User: The target is the minor tail protein from Omegavirus.

Target sequence: MIDRPVPQMVVVDHGTEAGIDWATCEAPLYGAINGYVRIPEGHPWHGLNYEEIYVEAPGGLTYSENGWIGFDTLHLGDYWPGMRQAGYGPPSFHDMEWDAGMVAEEARLLAQRVAEAAS

Starting antibody Fv, with heavy (HC) and light (LC) chains each numbered sequentially: VH: QVQLVQSGGGLVKPGGSLRLSCAASGFTLSENLMSWIRQAPGKGLEWVSDIAKGDDNAEYADFVKGRLTISRDNVKNSMYLHMNSLRVEDTAVYYCARLQEGFDVWGQGTLVTVSA VL: EIVMTQSPGTLSLSPGETATLSCRASQMVREIGLAWYQQRRGQAPRLLIYGASIRATDTPDRFRGSGSGTDFILTISRLEPEDFAVYYCQYYHHNRVTFGQGTKLEIK

Here is the predicted structure of the unmutated complex.
């Protein structure tokens, strides 16, 4: 059983990458999926606010709480199918059309970067 | 037609307890993120708590942790705000609301007055 | 911690005029998570705009939302008597909901 990165968000997928736990969660808006990585106790980033952490993530980090850091996928140019149903037009030529697997891949990459920062 | 109907509330002394109720019709509560939002007299809106879809996992505003608890009864299609150790500053109208693209459905509000 | 700051606190105008209400975030936010609400005296709030610029069901087209980054605007053209109310902006961020403190639009 994995602790939730965000208590009110359902976990869609999770795993461990390079010894670091990762998870993806259903965001409340537009069916989007967010990505999260757990910062172990003793890690240099443990307990830091995401604004104090420099690491690559889609659109940068936007979450740090409950021992997790994370990113969202609703930046300018990001597109989720739920946006069409909410009155946005179809994706533009330049939009990134996300799916859950893509977010999981980005969460695993973030986990690798967290592991590298420990060494 | 989609509707949230609230009940409960009233006058209570500091340290007291209350339970607020929010019943949904026209949609299934457990399929939506649901929230409590409050408004002190003459003041703005303040988020209190959320409850997750499908289970009892919840999040709370910092001022609330330990004193207020959100819950849901799927059989009654209702949610509750269990209020304990109430303080005078908890005096407010409490709204339940459903989150979609924004809070698109609101209850009518329930007044809670905490007074010595 | 994201704080939403609205200005002006009170705006006094006459019917038929155009109101411009501002909402500023303390850091860059996603316009897609930004919403506006109207609250008339004695009533629950009502969703007007979501995604910073998309009108909710039954929102008159004289209500327009715009902005990005940290600065967001609600414009109300050709003010009607029922538009004189309090307006709130709101942002949803992962595990938190934040409202602005409100702008009261009152009749002059």
């Amino acid at each position: 059983m994995i602790d939730r990165p965000v208590p009110q968000m359902v976990v869609v997928d999770h795993g461990t990458e390079a010894g670091i736990d990762w998870a993806t969660c259903e965001a409340p808006l537009y069916g989007a999926i967010n990505g999260y990585v757990r910062i172990p106790e003793g890690h240099p980033w443990h307990g830091l606010n995401y604004e104090e952490i420099y690491v690559e993530a889609p659109g940068g980090l936007t979450y740090s709480e409950n021992g997790w850091i994370g990113f969202d996928t609703l930046h300018l140019g990001d597109y989720w199918p739920g946006m069409r149903q909410a009155g946005y037009g179809p994706p533009s030529f330049h939009d990134m059309e996300w799916d859950a697997g893509m977010v999981a891949e980005e969460a695993r990459l973030l986990a690798q970067r967290v592991a590298e920062a420990a060494s | 037609q989609v509707q949230l109907v609230q009940s409960g509330g009233g006058l209570v002394k500091p340290g007291g307890s209350l339970r607020l109720s929010c019943a949904a019709s026209g949609f299934t509560l457990s399929e939506n993120l649901m929230s409590w939002i409050r408004q002190a007299p003459g003041k703005g809106l303040e988020w209190v708590s959320d409850i997750a879809k499908g289970d009892d996992n919840a999040e709370y505003a910092d001022f609330v942790k330990g004193r207020l608890t959100i819950s849901r009864d799927n059989v009654k299609n209702s949610m509750y705000l269990h209020m304990n150790s109430l303080r005078v500053e908890d005096t407010a109208v409490y709204y339940c609301a459903r989150l979609q693209e924004g809070f698109d459905v609101w209850g009518q509000g329930t007044l809670v007055t905490v007074s010595a | 911690e994201i704080v939403m700051t609205q200005s002006p606190g009170t705006l006094s105008l006459s019917p038929g005029e155009t109101a411009t209400l501002s909402c500023r975030a303390s850091q860059m936010v996603r316009e897609i998570g930004l919403a506006w609400y109207q609250q008339r005296r004695g009533q629950a709030p009502r969703l007007l705009i979501y995604g910073a610029s998309i009108r909710a069901t039954d929102t008159p087209d004289r209500f327009r939302g715009s902005g990005s980054g940290t600065d967001f605007i609600l414009t109300i053209s050709r003010l009607e008597p029922e538009d004189f109310a309090v307006y709130y902006c709101q942002y949803y961020h992962h595990n938190r909901v934040t409202f602005g403190q409100g702008t009261k639009l009152e009749i002059k």

Model: Every structure and outcome here is a prediction, and none rests on binding measurements.

User: The first trial is G to L at LC position 33, where the glycine only grazes target L29. What happens?

Model: Computed binding goes up, and this becomes the reference. The leucine lies against target L29, Y30 and L74, probably filling a hydrophobic space that glycine leaves open. Nearby, LC R30 trades its salt bridge to target D72 for backbone hydrogen bonds.

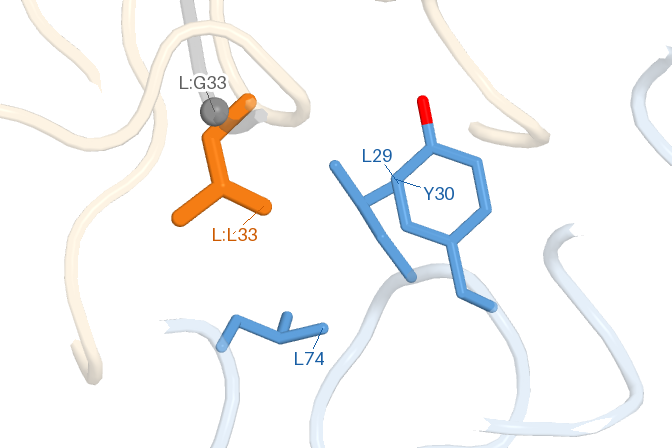
G to L at LC 33 beside target L29, Y30 and L74, with the old side chain gray, the new one orange and target residues blue. The close-ups each come from a single predicted structure, whose polar contacts are dashed; some don't hold up in repeat predictions, and the text doesn't count them.

User: What about A to L at HC position 52? The alanine rests against target Q8.

Model: It is predicted to be severely damaging. No reliable bound arrangement emerges, so there are no new contacts to read. Leucine may simply be too large for the space beside Q8.

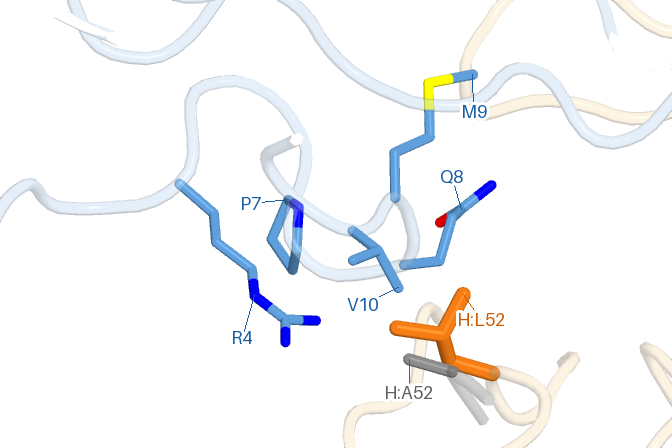
A to L at HC 52, near target R4 and P7 through V10.

User: Next are E to A at HC position 101 and G to N at HC position 102. The glutamate touches target Y30 and A86; the glycine has no lasting contact.

Model: The pair outperforms the reference in silico and replaces it. Both new residues only brush target L29, while HC L33 gains contact with target M9. Removing a charge from a rather nonpolar patch may help, but neither substitution is tested alone.

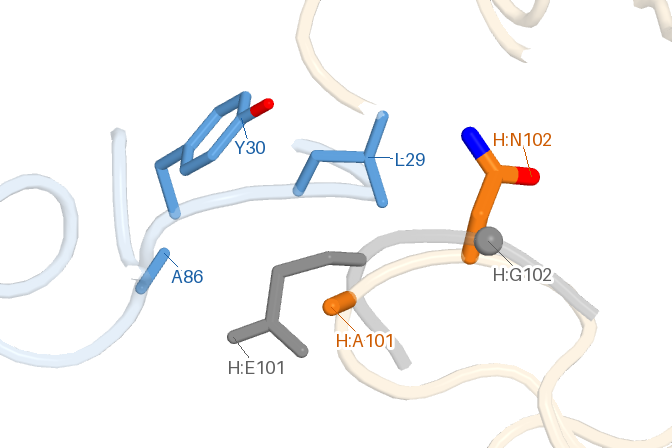
E to A at HC 101 and G to N at HC 102, with target L29, Y30 and A86.

User: How about D to P at HC position 50 with N to H at LC position 95? The aspartate hydrogen-bonds to target Q8. The asparagine touches target Y63 and bonds to E65 and, through its backbone, Q8.

Model: The calculation disfavors them, so the reference stands. The binder shifts, and the histidine bonds to target N34, Y36 and T62 instead. Proline touches Q8 without a hydrogen bond, and HC D55 loses its salt bridge to target R4. The new bonds apparently fail to repay those losses.

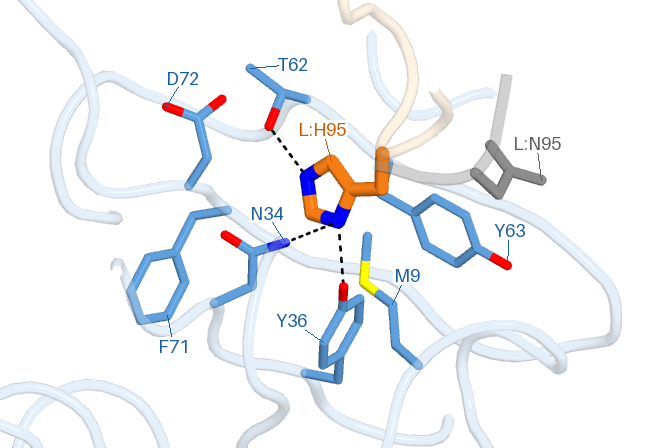
N to H at LC 95, with target N34, Y36, T62, Y63 and F71 among the residues drawn.

User: Now take L to I at HC position 29, F to Q at HC position 103 and I to K at LC position 54. Only the last has steady contacts beforehand, with target G87 and Y88.

Model: The modelled interface improves, and all three enter the reference. The lysine stays against Y88 and hydrogen-bonds to the G87 backbone. HC Q103 skims target Q85, and HC I29 makes no lasting contact. Lysine plausibly suits this spot by combining a nonpolar stem with a donor tip, though its share of the gain is unknown.

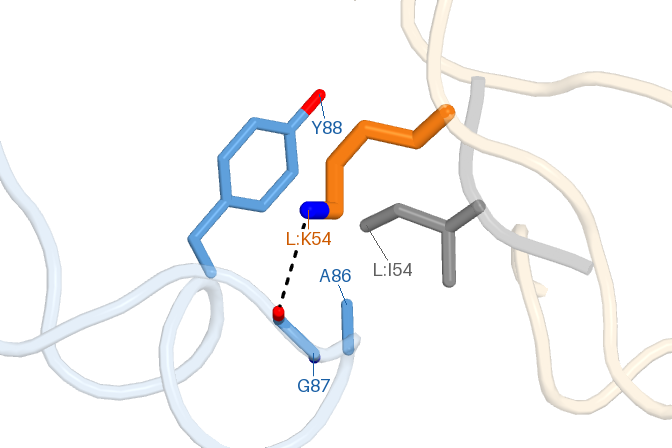
I to K at LC 54, beside target A86, G87 and Y88.

User: Consider D to P at HC position 55, L to F at LC position 33 and Y to F at LC position 50. The aspartate pairs with target R4, and the leucine touches target L29 and Y30. The tyrosine contacts target Y88 and bonds to the A86 backbone.

Model: Computed binding goes down sharply. Proline gives up the salt bridge, LC F33 sits against target D72 and L74 instead, and LC F50 keeps its packing but lacks the hydroxyl for the A86 bond. HC D50 also loses its bond to target Q8. Any of these could contribute.

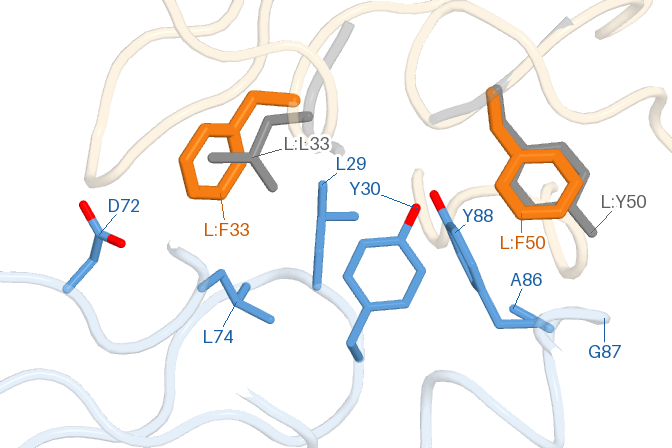
L to F at LC 33 and Y to F at LC 50, with target L29, Y30, D72, L74 and A86 through Y88.

User: And E to Y at HC position 59? The glutamate touches target P7 and Q8 and lies near the like-charged E65.

Model: It is predicted to be tolerated, with no clear gain, so the reference stays. Tyrosine keeps both contacts and hydrogen-bonds to E65. Replacing a repulsion with a bond sounds helpful, and the contacts do not explain why it matters so little.

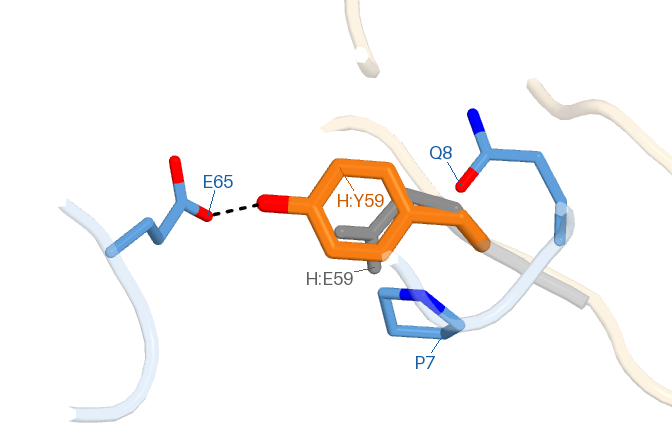
E to Y at HC 59, with target P7, Q8 and E65.

User: Another trial combines L to K at HC position 33, E to S at HC position 59 and Y to R at LC position 50. The leucine touches target Q8, M9 and P28, the glutamate P7 and Q8, and the tyrosine A86 and Y88.

Model: The modelled interface deteriorates badly. Lysine retains only Q8, serine bonds to Q8, and arginine keeps the A86 backbone bond but loses Y88. Putting charges where leucine and tyrosine supplied nonpolar packing is a likely cost, though the effects cannot be separated.

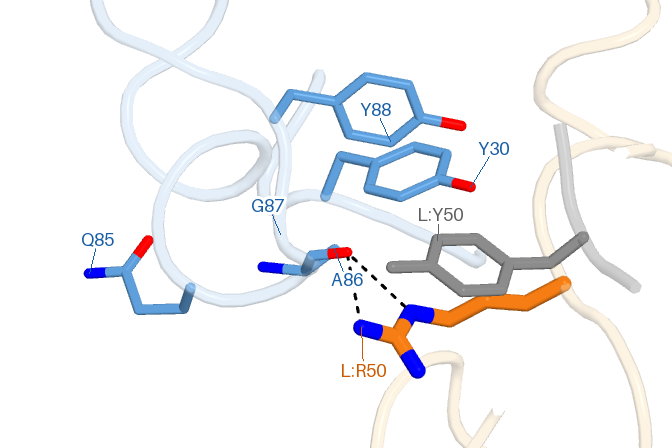
Y to R at LC 50, near target Y30 and Q85 through Y88.

User: What does A to F at HC position 58 do? The alanine has only glancing contact with target P7 and Q8.

Model: It underperforms in silico. The ring merely grazes P7, while HC E59 loses its P7 contact and LC H93 its bond to target D72. The bulk seems to disturb the interface without finding a pocket.

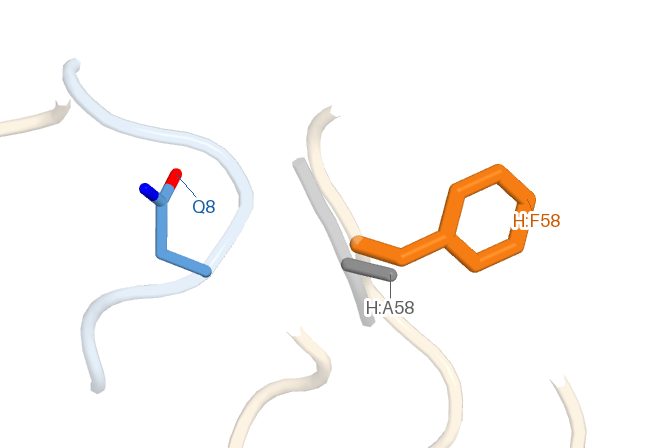
A to F at HC 58, with target Q8.

User: Suppose the HC takes A to S at position 52, N to D at position 57 and A to G at position 101. The old residues touch target Q8, R4 and Y30, respectively.

Model: The set is disfavored by the calculation. Serine bonds to R4 and the Q8 backbone, and aspartate forms a salt bridge with R4, but glycine hardly reaches Y30. Lost packing, or the cost of stripping water from polar groups, might outweigh the added bonds.

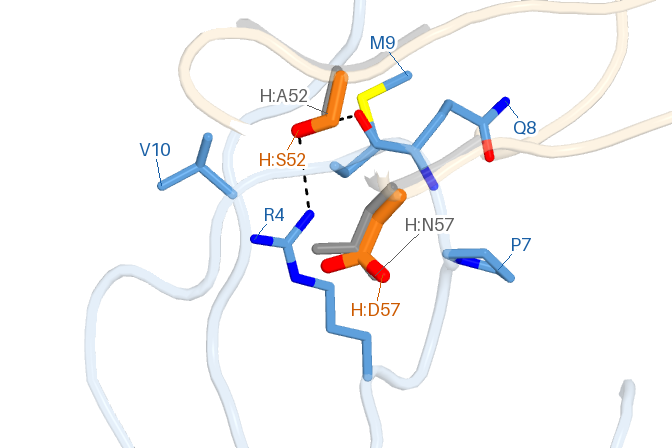
A to S at HC 52 and N to D at HC 57, with target R4 and P7 through V10.

User: What about E to D at HC position 59, where the glutamate meets target P7 and Q8, close to E65?

Model: Computed binding is essentially unchanged, and the reference is kept. The shorter aspartate retains P7, drops Q8 and is no longer near E65. Together with the tyrosine result, this suggests that the repulsion costs little.

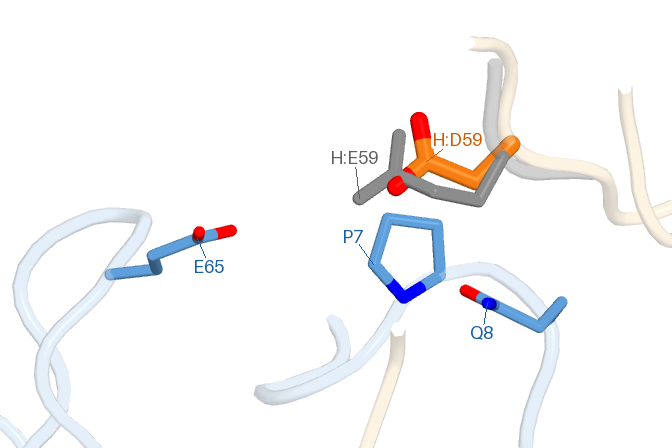
E to D at HC 59, with target P7, Q8 and E65.

User: Next come N to Y at HC position 57, L to P at LC position 33 and G to A at LC position 51. The asparagine touches target R4, the leucine L29 and Y30, and the glycine lightly meets Y30 and Y88.

Model: The combination is predicted to be damaging. Tyrosine and alanine keep their predecessors' contacts, but proline makes little contact, and neighboring LC I32 loses its backbone bond to Y30. Proline distorting that loop is a plausible, unisolated cause.

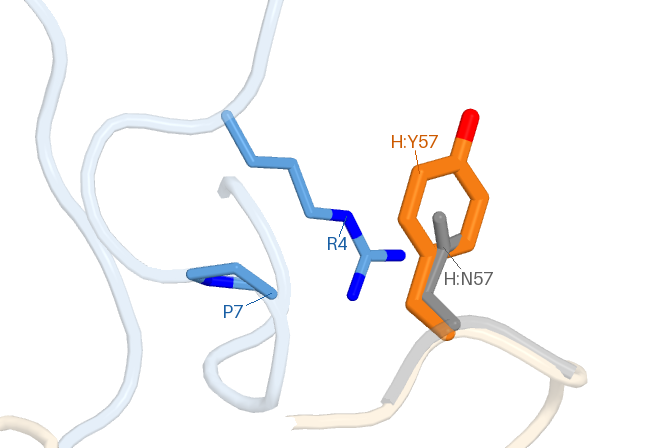
N to Y at HC 57, beside target R4 and P7.

User: How does the LC take Y to L at position 92, H to R at position 94 and N to G at position 95? The tyrosine touches target P28 and L29, the histidine bonds to N34, Y36 and T62, and the asparagine to Q8 and E65.

Model: The variant underperforms by a wide margin in silico. Leucine preserves the tyrosine's contacts, but arginine lies against target Y50 and Y63 without the histidine's bonds. Glycine keeps only the backbone bond to Q8. Dismantling this polar network probably accounts for much of the drop.

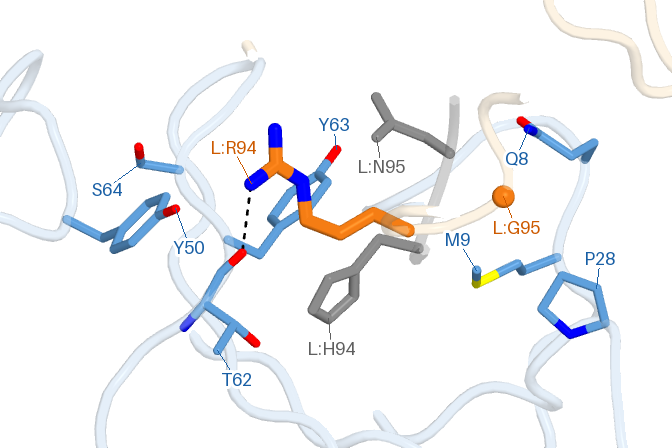
H to R at LC 94 and N to G at LC 95, with target residues including Q8, Y50, T62 and Y63.

User: And N to L alone at LC position 95, where the asparagine bonds to target Q8 and E65 and touches Y63?

Model: The calculation strongly disfavors it. Leucine loses both bonds and nestles among target V6, Q8, M9 and P28, while HC L33 loses M9 and P28. Histidine and glycine here also lack the E65 bond, which suggests that asparagine's particular polar fit matters.

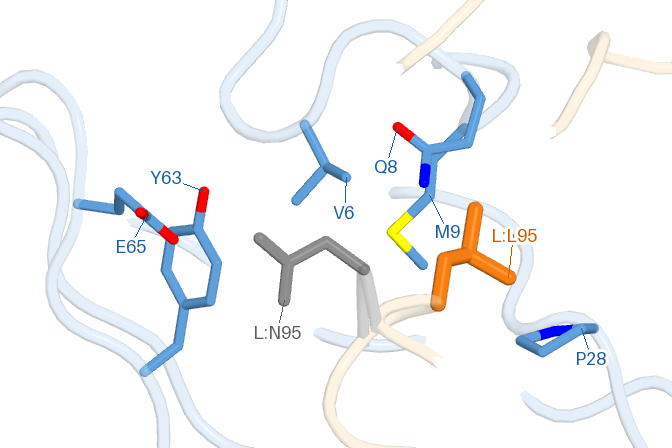
N to L at LC 95, with target V6, Q8, M9, P28, Y63 and E65.

User: What of A to D at HC position 101 with Y to H at LC position 92? The alanine touches target Y30, and the tyrosine target P28 and L29.

Model: Computed binding falls steeply, and the prediction settles on no dependable complex. Both substitutions bring more polar groups to a hydrophobic stretch, which may be the trouble, but either could be responsible.

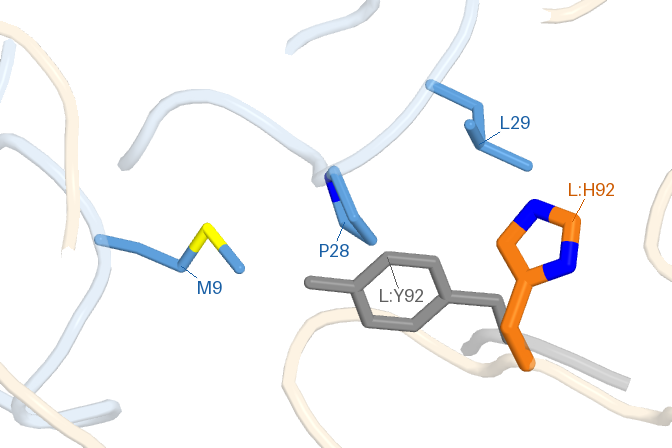
Y to H at LC 92, overlaid on the earlier design's pose, with target M9, P28 and L29.

User: Which design comes out best overall?

Model: The reference from the fifth trial, whose confidently modelled interface far outperforms the start in silico. It carries HC I29, A101, N102 and Q103, plus LC L33 and K54.

Final sequence: VH: QVQLVQSGGGLVKPGGSLRLSCAASGFTISENLMSWIRQAPGKGLEWVSDIAKGDDNAEYADFVKGRLTISRDNVKNSMYLHMNSLRVEDTAVYYCARLQANQDVWGQGTLVTVSA VL: EIVMTQSPGTLSLSPGETATLSCRASQMVREILLAWYQQRRGQAPRLLIYGASKRATDTPDRFRGSGSGTDFILTISRLEPEDFAVYYCQYYHHNRVTFGQGTKLEIK

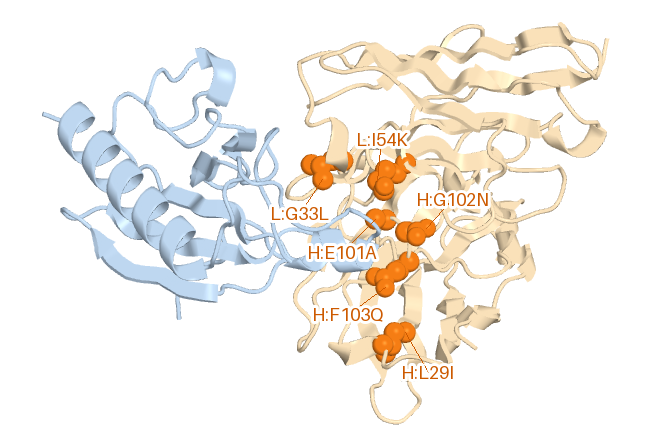
The final complex, with the target pale blue, the binder pale orange and side chains that differ from the start as orange spheres.

User: So what does this target want from a binder?

Model: The predictions favor nonpolar packing on target P28, L29 and Y30, supplied by leucine at position 33 of both chains, LC I32, LC Y92 and a small, uncharged HC A101. Of these, only LC L33 shows a gain in isolation. At target A86 through Y88, they favor side chains that both pack and donate a hydrogen bond, like LC Y50 and K54.

The polar contacts to preserve are LC H94 with target N34, Y36 and T62, LC N95 with Q8 and E65, and HC D50 with Q8. HC K53, HC D55, LC R30 and LC R96 complement the charges of target E26, R4, D72 and E65, respectively. HC 59 accepts glutamate, aspartate or tyrosine.

The calculations argue against bulk at HC 52 and 58 and against leucine at LC 95. Less directly, since these changes come in combinations, they discourage prolines at contact positions and charges on the hydrophobic patch.